Designing an antibody against a surface of Aspergillus cutinase

A surface that mixes oily side chains with exposed backbone poses a double problem. A binder must cover the nonpolar groups closely, yet any polar group it buries needs a partner to replace the water it loses. This site on Aspergillus cutinase combined phenylalanine, methionine and leucine with glycine-containing loops, a glutamine and an aspartate.

Target sequence: MGASGGPKMAELVQTALKQCPDTKVVLGGYSQGAMVVHNADKKLESGQVVGAVTFGDPFKAQKPSNIDQFKTFCASGDPVCLDGGNFMAHLSYGSNAKEAAQFLAQAAGF

Starting antibody Fv, heavy and light variable domains: VH: QVQLVQSGAEVRKPGASVKVSCKASGDTSTIIIISWVRQAPGQGLEWMGGILLVKGTPNYAQAFQGRVTITANESTSTAYMELSSLRSEDTAIYYCARLEIELLGFLYWGAGTLVTVSS VL: DIQMTQSPSTLSASIGDRVTITCRASEGIYDLLAWYQQKPGKAPKLLIYKASNLQSGAPSRFSGSGSGTDFTLTISSLQPDDFATYYCQQFLKWRFTFGGGTKLEIK

The two are predicted to dock like this:
Amino acid sequence: MGASGGPKMAELVQTALKQCPDTKVVLGGYSQGAMVVHNADKKLESGQVVGAVTFGDPFKAQKPSNIDQFKTFCASGDPVCLDGGNFMAHLSYGSNAKEAAQFLAQAAGF
Amino acid sequence: QVQLVQSGAEVRKPGASVKVSCKASGDTSTIIIISWVRQAPGQGLEWMGGILLVKGTPNYAQAFQGRVTITANESTSTAYMELSSLRSEDTAIYYCARLEIELLGFLYWGAGTLVTVSS
Amino acid sequence: DIQMTQSPSTLSASIGDRVTITCRASEGIYDLLAWYQQKPGKAPKLLIYKASNLQSGAPSRFSGSGSGTDFTLTISSLQPDDFATYYCQQFLKWRFTFGGGTKLEIK
């Protein structure tokens, strides 16, 4: 999931929309995967992805310009998305799964 | 493959400073955490400090606070460690190591840089 | 900083022995502990991460256990290649402290 993962994710989104134009696409990313979401956004057109969530995201303050519905989760003490010192916080995002799923469902029109 | 390439051996007199570099090559990840670990002859491993490259925020071991400065150049994927007010006890091999955040362990290590402090 | 106390500091053992090395943290660190093997003149090599997960390429005779403050590294049947120094390290907090090391010597 290095620097090339973002363009690959964007390419997969665009392929899926060609094959199934009425599909609602959402994105999610944790830690390294959050960086992939931000990099994919740079290659997307507005409207291709209806919503995204990130967890433990070092770029949480940089709202994706092509994804209007964006939510980010950063636990208190997380050293990656905050200046915290507690790596257990970076491993804690399982508790946010329900809220994240609700947000994405709403973004996709459910 | 990820490789950590360190700068060459250094010789210094007491009271001087030394700066060692560590370049992370073959790595396209933006979440790179580099730590510096030293080992004096016949001694154990001593974690000195580390830095998250994308944020540039260093963290230092208490024993080195005030003498060590860790910086990074994100565009070149390079971390630097500068140790000031050198003493003969600072003679050691200085390693850089990359934290694998999904493992929480140092999987990739540099070959080490020998720093010799002698009068 | 979290203190990591490793014991014993030196251990003499014979090929085929079961060897146990311990590490104690000064406060609870969950399972956020790694074990390393180091041979003279070489950088440390990651053996175990998150207390009990064997790193890819490490021999299956190595295992790790423990959580909280008390951790063990076990070698089920000692081989010639296992004579080295072993270190534990905590990863709960940024200041990733090492244990003092255990030198494993041939008897």

Residues were numbered sequentially along each chain, without a standard antibody scheme. All structures and outcomes here were computed rather than measured, so even a believable effect on binding remains a prediction.

In the starting model, heavy-chain CDR3 and light-chain CDR3 gathered around target Phe87, while light-chain CDR1 covered target Met88 and Leu91. Heavy-chain CDR1 lay against target Gln32 and Met35, and heavy-chain CDR2 reached target Phe59 and Asp83. Each step was built on, and compared with, the best design so far, called the current lead.

Step 1. Light-chain K93R, in CDR3, was computed to be neutral. Lys93 had only grazed target Gly85 and Phe87, and arginine did likewise while also brushing Asn86. Elsewhere, heavy-chain Thr28 lost a backbone hydrogen bond to target Ala3. Exchanging positive side chains at the edge of the interface apparently mattered little, and the starting design remained the current lead.

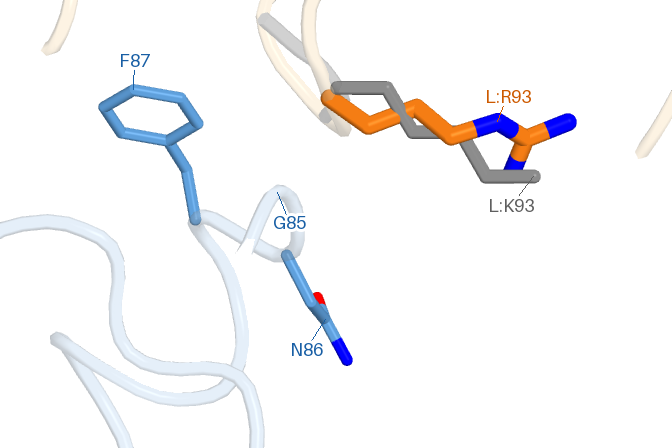
Light-chain K93R beside target Gly85, Asn86 and Phe87, with the old side chain gray, the new one orange and target residues blue. These views use one predicted model apiece and draw its polar contacts as dashes; only those that persist from model to model count as bonds in the text.

Step 2. For light-chain F96A, also in CDR3, the computed effect was negligible. Phe96 had rested against target Phe87, and alanine made no lasting contact. However, light-chain Phe91 now met Phe87 and heavy-chain Leu52 met target Val80, which may have compensated for the missing ring. The replacement was not kept.

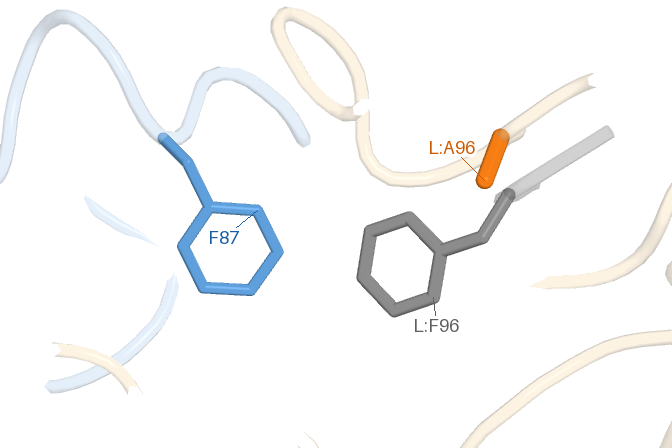
Light-chain F96A with target Phe87.

Step 3. Heavy-chain T30R, in CDR1, was computed to be favorable and became the current lead. Threonine had touched target Met35 and made a backbone hydrogen bond to Gln32, whereas arginine lay against Gln32. Heavy-chain Ile31 and Val54 gained contacts with target Val80 and Pro58, respectively, and heavy-chain Glu102 hydrogen-bonded to target Ser31. Other contacts, including those of heavy-chain Leu99 with target Phe87 and Leu104 with target Leu91, disappeared. The benefit may have come from this wider resettling, since arginine formed no salt bridge.

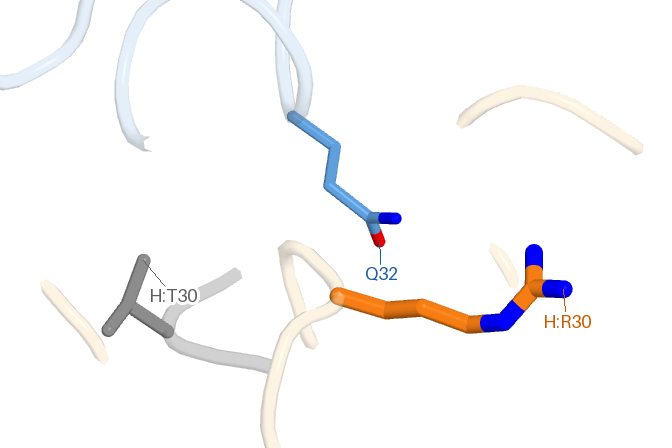
Heavy-chain T30R beside target Gln32, with the old binder laid onto the new pose.

Step 4. The calculation was unfavorable for light-chain W94L, in CDR3. Tryptophan had covered target Gly85 and Phe87. Leucine kept Gly85 and made a backbone hydrogen bond to it, but no longer reached Phe87. Heavy-chain Ile33 and Ile101 also left Phe87, although heavy-chain Leu99 returned to it. A flat aromatic ring probably supported this cluster better than a small branched side chain, and Trp94 stayed.

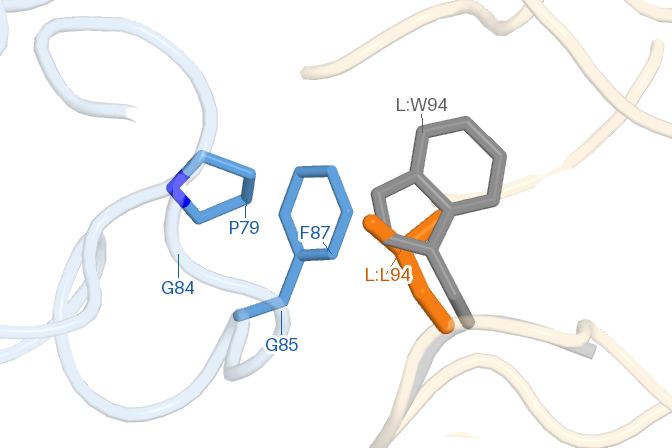
Light-chain W94L with target Pro79, Gly84, Gly85 and Phe87.

Step 5. Heavy-chain K55R, in CDR2, gave a favorable computed result and was carried forward. Both residues formed a salt bridge with target Asp83. Lysine had also hydrogen-bonded to the backbone of target Leu82, while arginine packed against that residue instead. Its broad guanidinium group plausibly suited a loop offering both a negative charge and a surface to lie on.

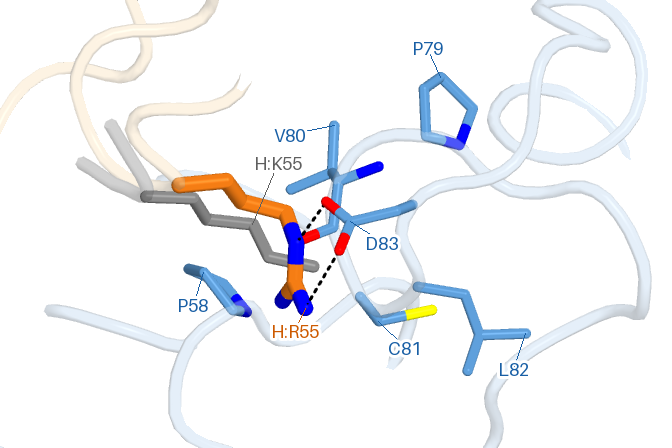
Heavy-chain K55R with target Pro58 and the stretch from Pro79 to Asp83.

Step 6. Light-chain L92N, in CDR3, was computed to make no appreciable difference. Leucine and asparagine made the same backbone-to-backbone hydrogen bond with target Phe87, an interaction that needs no particular side chain. New contacts from heavy-chain Ser29 to target Gln32 and heavy-chain Thr57 to target Asp83 brought no evident benefit. The current lead was unchanged.

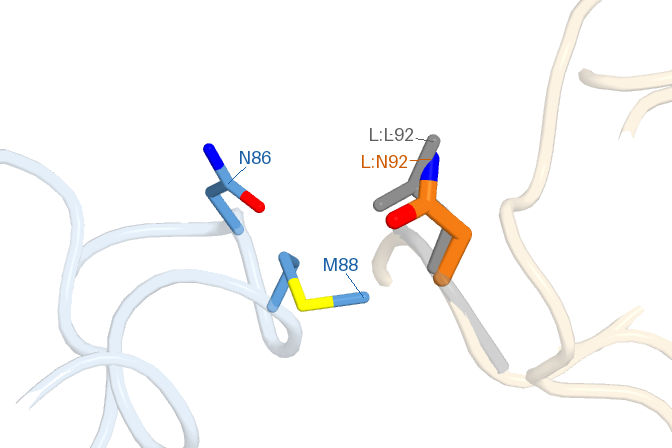
Light-chain L92N near target Asn86 and Met88.

Step 7. Light-chain W94F was computed to be unfavorable and was set aside. In the current lead, tryptophan rested on target Phe87. Phenylalanine preserved that contact, added target Pro79 and Gly85, and made a backbone hydrogen bond to Gly85. The heavy chain gained hydrogen bonds to target Gln32, though its Glu102 left target Tyr30. These mostly added contacts did not explain the result.

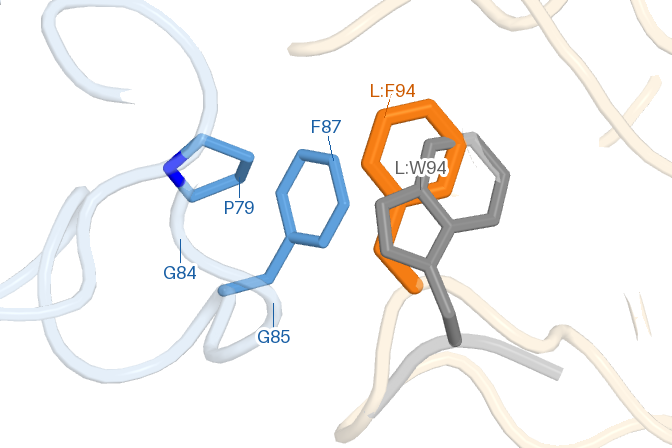
Light-chain W94F with target Pro79, Gly84, Gly85 and Phe87.

Step 8. Heavy-chain S29G, in CDR1, together with light-chain K93R/W94F was computed to be strongly unfavorable. Ser29 had no persistent contact, and glycine only skimmed target Gln32 and Met35. Light-chain Arg93 stayed peripheral, and Phe94 engaged target Gly85 and Phe87. Heavy-chain Ile101 lost target Phe87, as in step 4, while heavy-chain Leu99 gained it. That exchange may have been costly, but no single replacement could be blamed, and none was kept.

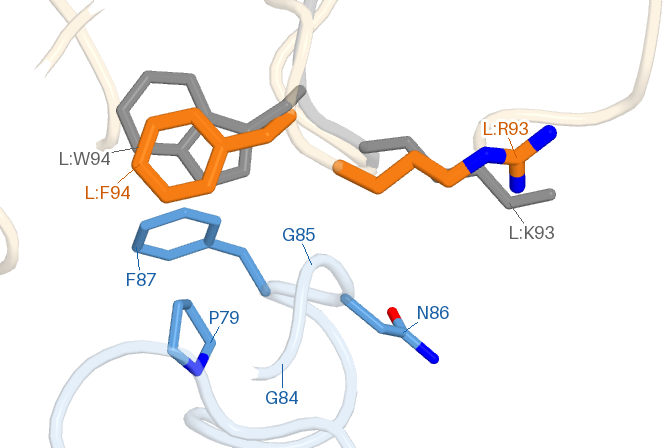
Light-chain K93R/W94F with target Pro79 and Gly84 through Phe87.

Step 9. An unfavorable result was computed for heavy-chain P58A with light-chain K93R/W94F. Neither proline nor alanine at this CDR2 position held a target contact. Light-chain Arg93 was again marginal, and Phe94 repeated its contacts from step 7. Heavy-chain Arg55 gained a hydrogen bond to the backbone of target Cys81, while heavy-chain Glu102 left target Tyr30. The outcome resembled that of W94F alone, and the current lead stood.

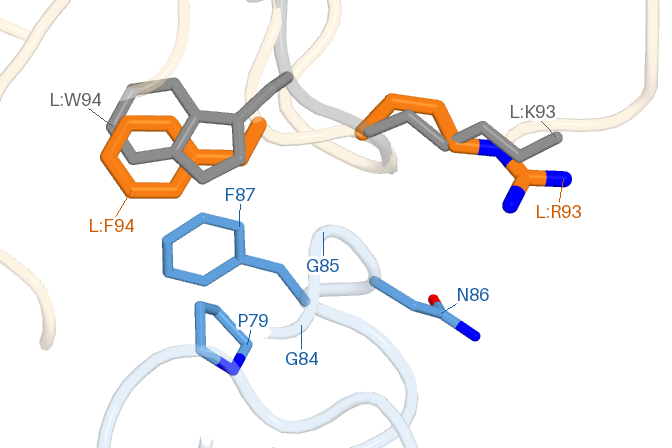
Light-chain K93R/W94F near target Pro79, Gly85, Asn86 and Phe87.

Step 10. Heavy-chain V54T/R55K with light-chain K93S proved strongly unfavorable in the calculation and was discarded. Heavy-chain Val54 had covered target Pro58 and Phe59, but the more polar threonine retained only Phe59. Heavy-chain Lys55 merely brushed the target loop, without arginine's Leu82 packing or Asp83 salt bridge. Light-chain Ser93 grazed only target Gly85. A loosened heavy-chain CDR2 was a likely cause, consistent with step 5, although the replacements were not separated here.

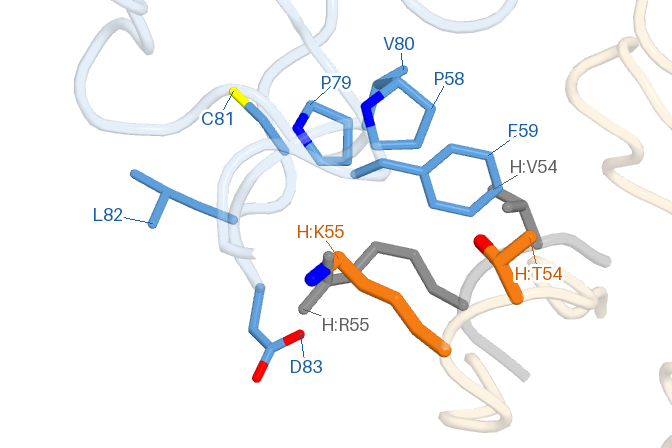
Heavy-chain V54T/R55K with target Pro58, Phe59 and Pro79 through Asp83.

Step 11. With light-chain L92F, the computed outcome was essentially unchanged. Phenylalanine kept leucine's backbone hydrogen bond to target Phe87 and added packing against Asn86 and Met88. Since leucine, asparagine and phenylalanine fared alike, the backbone seemed to matter more here than the side chain. Leu92 remained in the current lead.

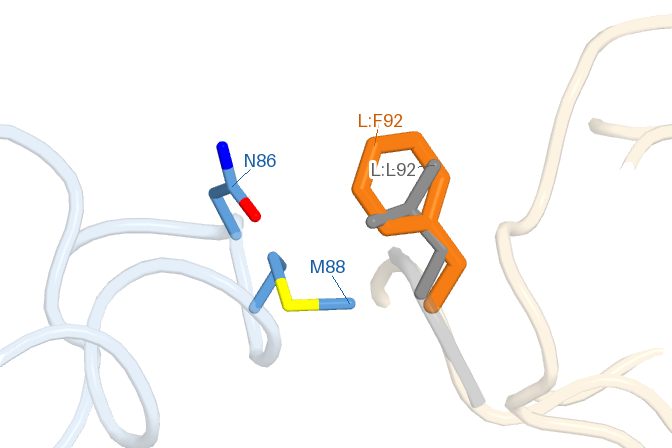
Light-chain L92F beside target Asn86 and Met88.

Step 12. Heavy-chain I101A, in CDR3, was computed to be strongly unfavorable. Isoleucine had fitted against target Phe87 and His90, and alanine held neither. Heavy-chain Ile31 also lost target Val80. Shortening the side chain probably left a gap in the hydrophobic center that, unlike the one in step 2, no neighbor filled. Ile101 was retained.

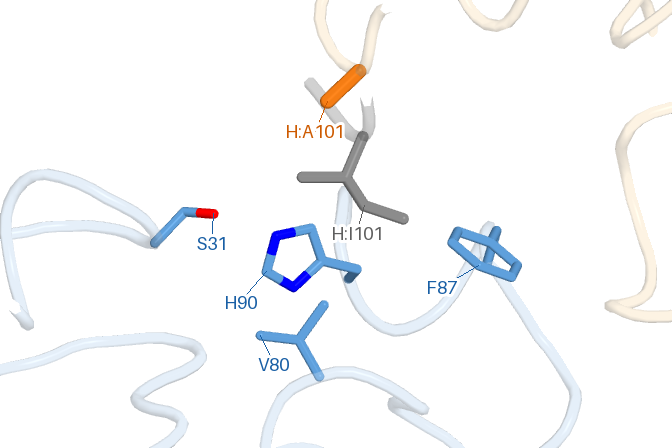
Heavy-chain I101A with target Ser31, Val80, Phe87 and His90.

Step 13. Heavy-chain S29G with light-chain F91A/L92N was computed to be favorable, and all three replacements entered the current lead. Heavy-chain Gly29 lightly touched target Met1, Gly2 and Met35, where serine had no stable contact. Light-chain Ala91, like phenylalanine before it, only grazed target Phe87. Light-chain Asn92 kept the backbone bond to Phe87 and added a hydrogen bond to the Met88 backbone. Further hydrogen bonds joined heavy-chain Ile31 to target Gln32, heavy-chain Arg55 to target Cys81, and light-chain Lys93 to target Asn86. Smaller residues may have let the loops settle; L92N alone had been neutral, so the credit belonged to the combination.

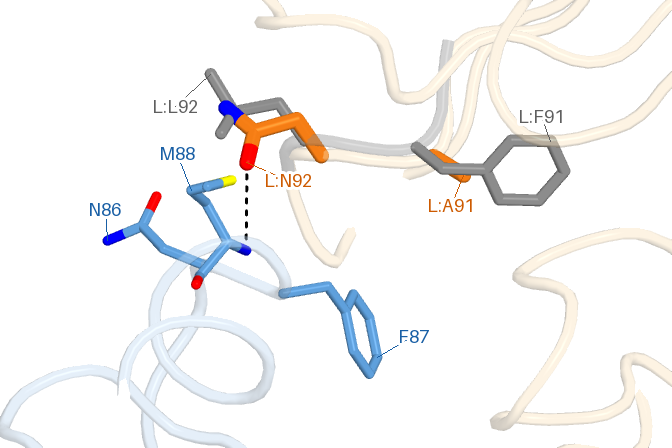
Light-chain F91A/L92N with target Asn86, Phe87 and Met88.

Step 14. Light-chain K93R/W94F/R95Q, all in CDR3, came out neutral in the calculation and was not adopted. Arg93 lacked lysine's hydrogen bond to target Asn86. Phe94 preserved tryptophan's contacts with target Gly85 and Phe87 but not Pro79, and neither residue at light-chain position 95 engaged the target. Light-chain Asn92 lost its bond to target Met88. The earlier penalty with Phe94 was absent, suggesting that it depended on the surrounding residues.

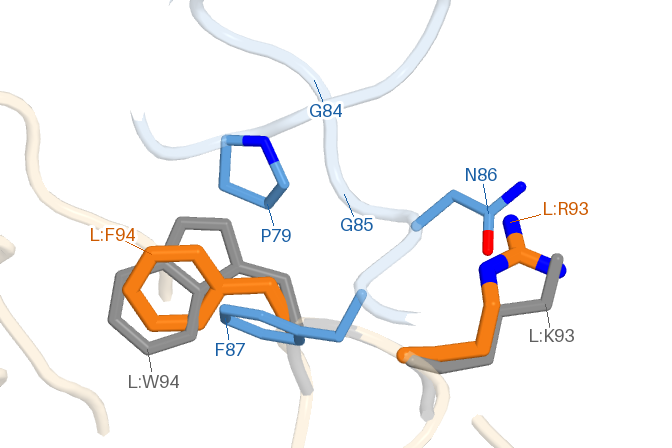
Light-chain K93R/W94F beside target Pro79 and Gly84 through Phe87.

Step 15. The computed effect of heavy-chain I31V/R55W/E102K was strongly unfavorable, and the set was dropped. Ile31 had nestled among target Ser31, Gln32, Met35, Pro58 and Val80, Arg55 had paired with target Asp83, and Glu102 had hydrogen-bonded to target Gln32. The variant could not be placed reliably, so its contacts were unknown. Shrinking a nonpolar residue, removing one charge and reversing another could each have contributed.

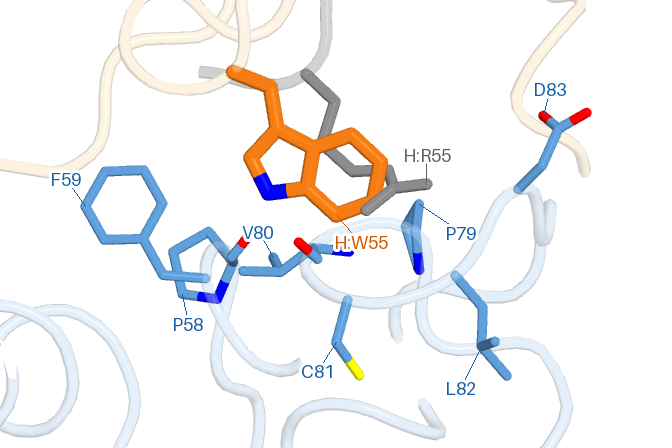
Heavy-chain R55W with target Pro58, Phe59 and Pro79 through Asp83.

Step 16. Heavy-chain R30S with light-chain K93S/W94K was computed to be unfavorable. Heavy-chain Ser30 only skimmed target Gln32, where arginine had packed, and light-chain Ser93 lost the bond to target Asn86. Light-chain Lys94 kept target Gly85 and Phe87, adding a salt bridge to Asp83 and a hydrogen bond to the Gly84 backbone. Meanwhile heavy-chain Ile31 lost target Val80 and its bond to Gln32, and heavy-chain Arg55 lost its bond to target Cys81. The new ion pair apparently could not offset these losses, and the current lead held.

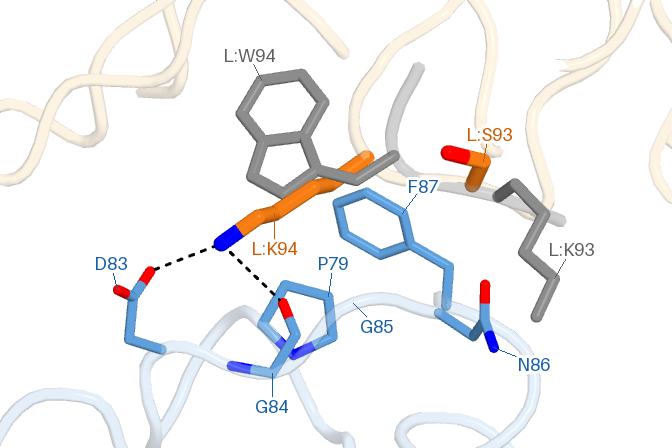
Light-chain K93S/W94K with target Pro79 and Asp83 through Phe87.

Step 17. Heavy-chain L99M with light-chain K93R/W94F was computed to be favorable and became the current lead. Neither leucine nor methionine at this heavy-chain CDR3 position had a steady target contact. As in step 14, light-chain Arg93 gave up the bond to target Asn86, and Phe94 held target Gly85 and Phe87. In the heavy chain, Leu52 gained target Val80, Thr57 hydrogen-bonded to target Asp83, and Arg55 left target Leu82 while bonding to the target Pro58 backbone. Methionine may have adjusted the loops indirectly, but it was never tested alone.

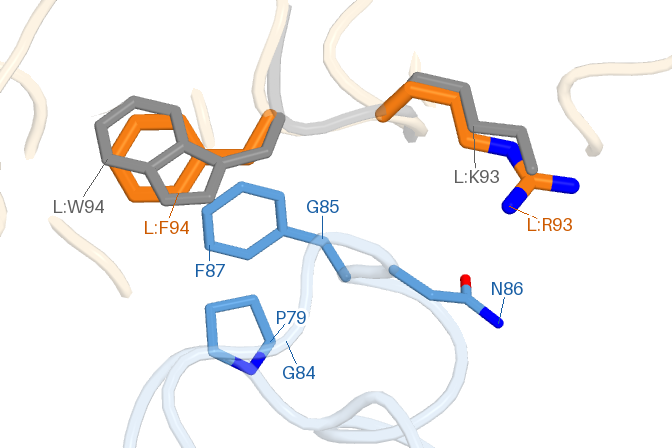
Light-chain K93R/W94F with target Pro79, Gly84, Gly85, Asn86 and Phe87.

The design from step 17 was the best overall, carrying heavy-chain S29G/T30R/K55R/L99M and light-chain F91A/L92N/K93R/W94F. It was computed to be far more favorable than the start, with moderate confidence in its predicted interface.

Final sequence: VH: QVQLVQSGAEVRKPGASVKVSCKASGDTGRIIIISWVRQAPGQGLEWMGGILLVRGTPNYAQAFQGRVTITANESTSTAYMELSSLRSEDTAIYYCARMEIELLGFLYWGAGTLVTVSS VL: DIQMTQSPSTLSASIGDRVTITCRASEGIYDLLAWYQQKPGKAPKLLIYKASNLQSGAPSRFSGSGSGTDFTLTISSLQPDDFATYYCQQANRFRFTFGGGTKLEIK

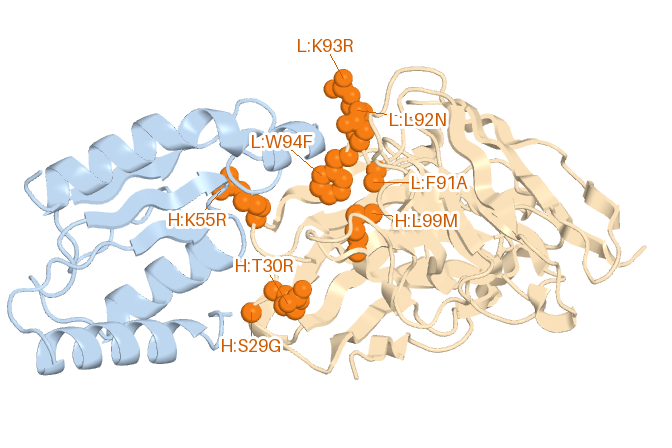
The whole final complex, with the target pale blue, the binder pale orange and side chains that differ from the start as orange spheres.

The predictions favored a hydrophobic enclosure for target Phe87. The clearest need was a bulky nonpolar residue at heavy-chain position 101, where isoleucine also reached target Val80 and His90. Heavy-chain Ile33 and Leu104 and light-chain Leu32 and Phe96 completed the enclosure, although Phe96 was dispensable when tested. Light-chain position 94 did best with an aromatic ring: tryptophan in the earlier setting, with phenylalanine acceptable in later combinations. Light-chain position 92 supplied a backbone hydrogen bond and tolerated varied side chains.

Around this center, the predictions favored arginine at heavy-chain position 55, facing target Asp83, and at heavy-chain position 30, against target Gln32. They also supported keeping nonpolar heavy-chain Ile31 and Val54 near target Pro58, and heavy-chain Glu102 as a partner for target Gln32, though these were changed only in groups. They argued against shortening heavy-chain Ile101, weakening the pairing with target Asp83, or assuming that an added contact would improve the whole interface.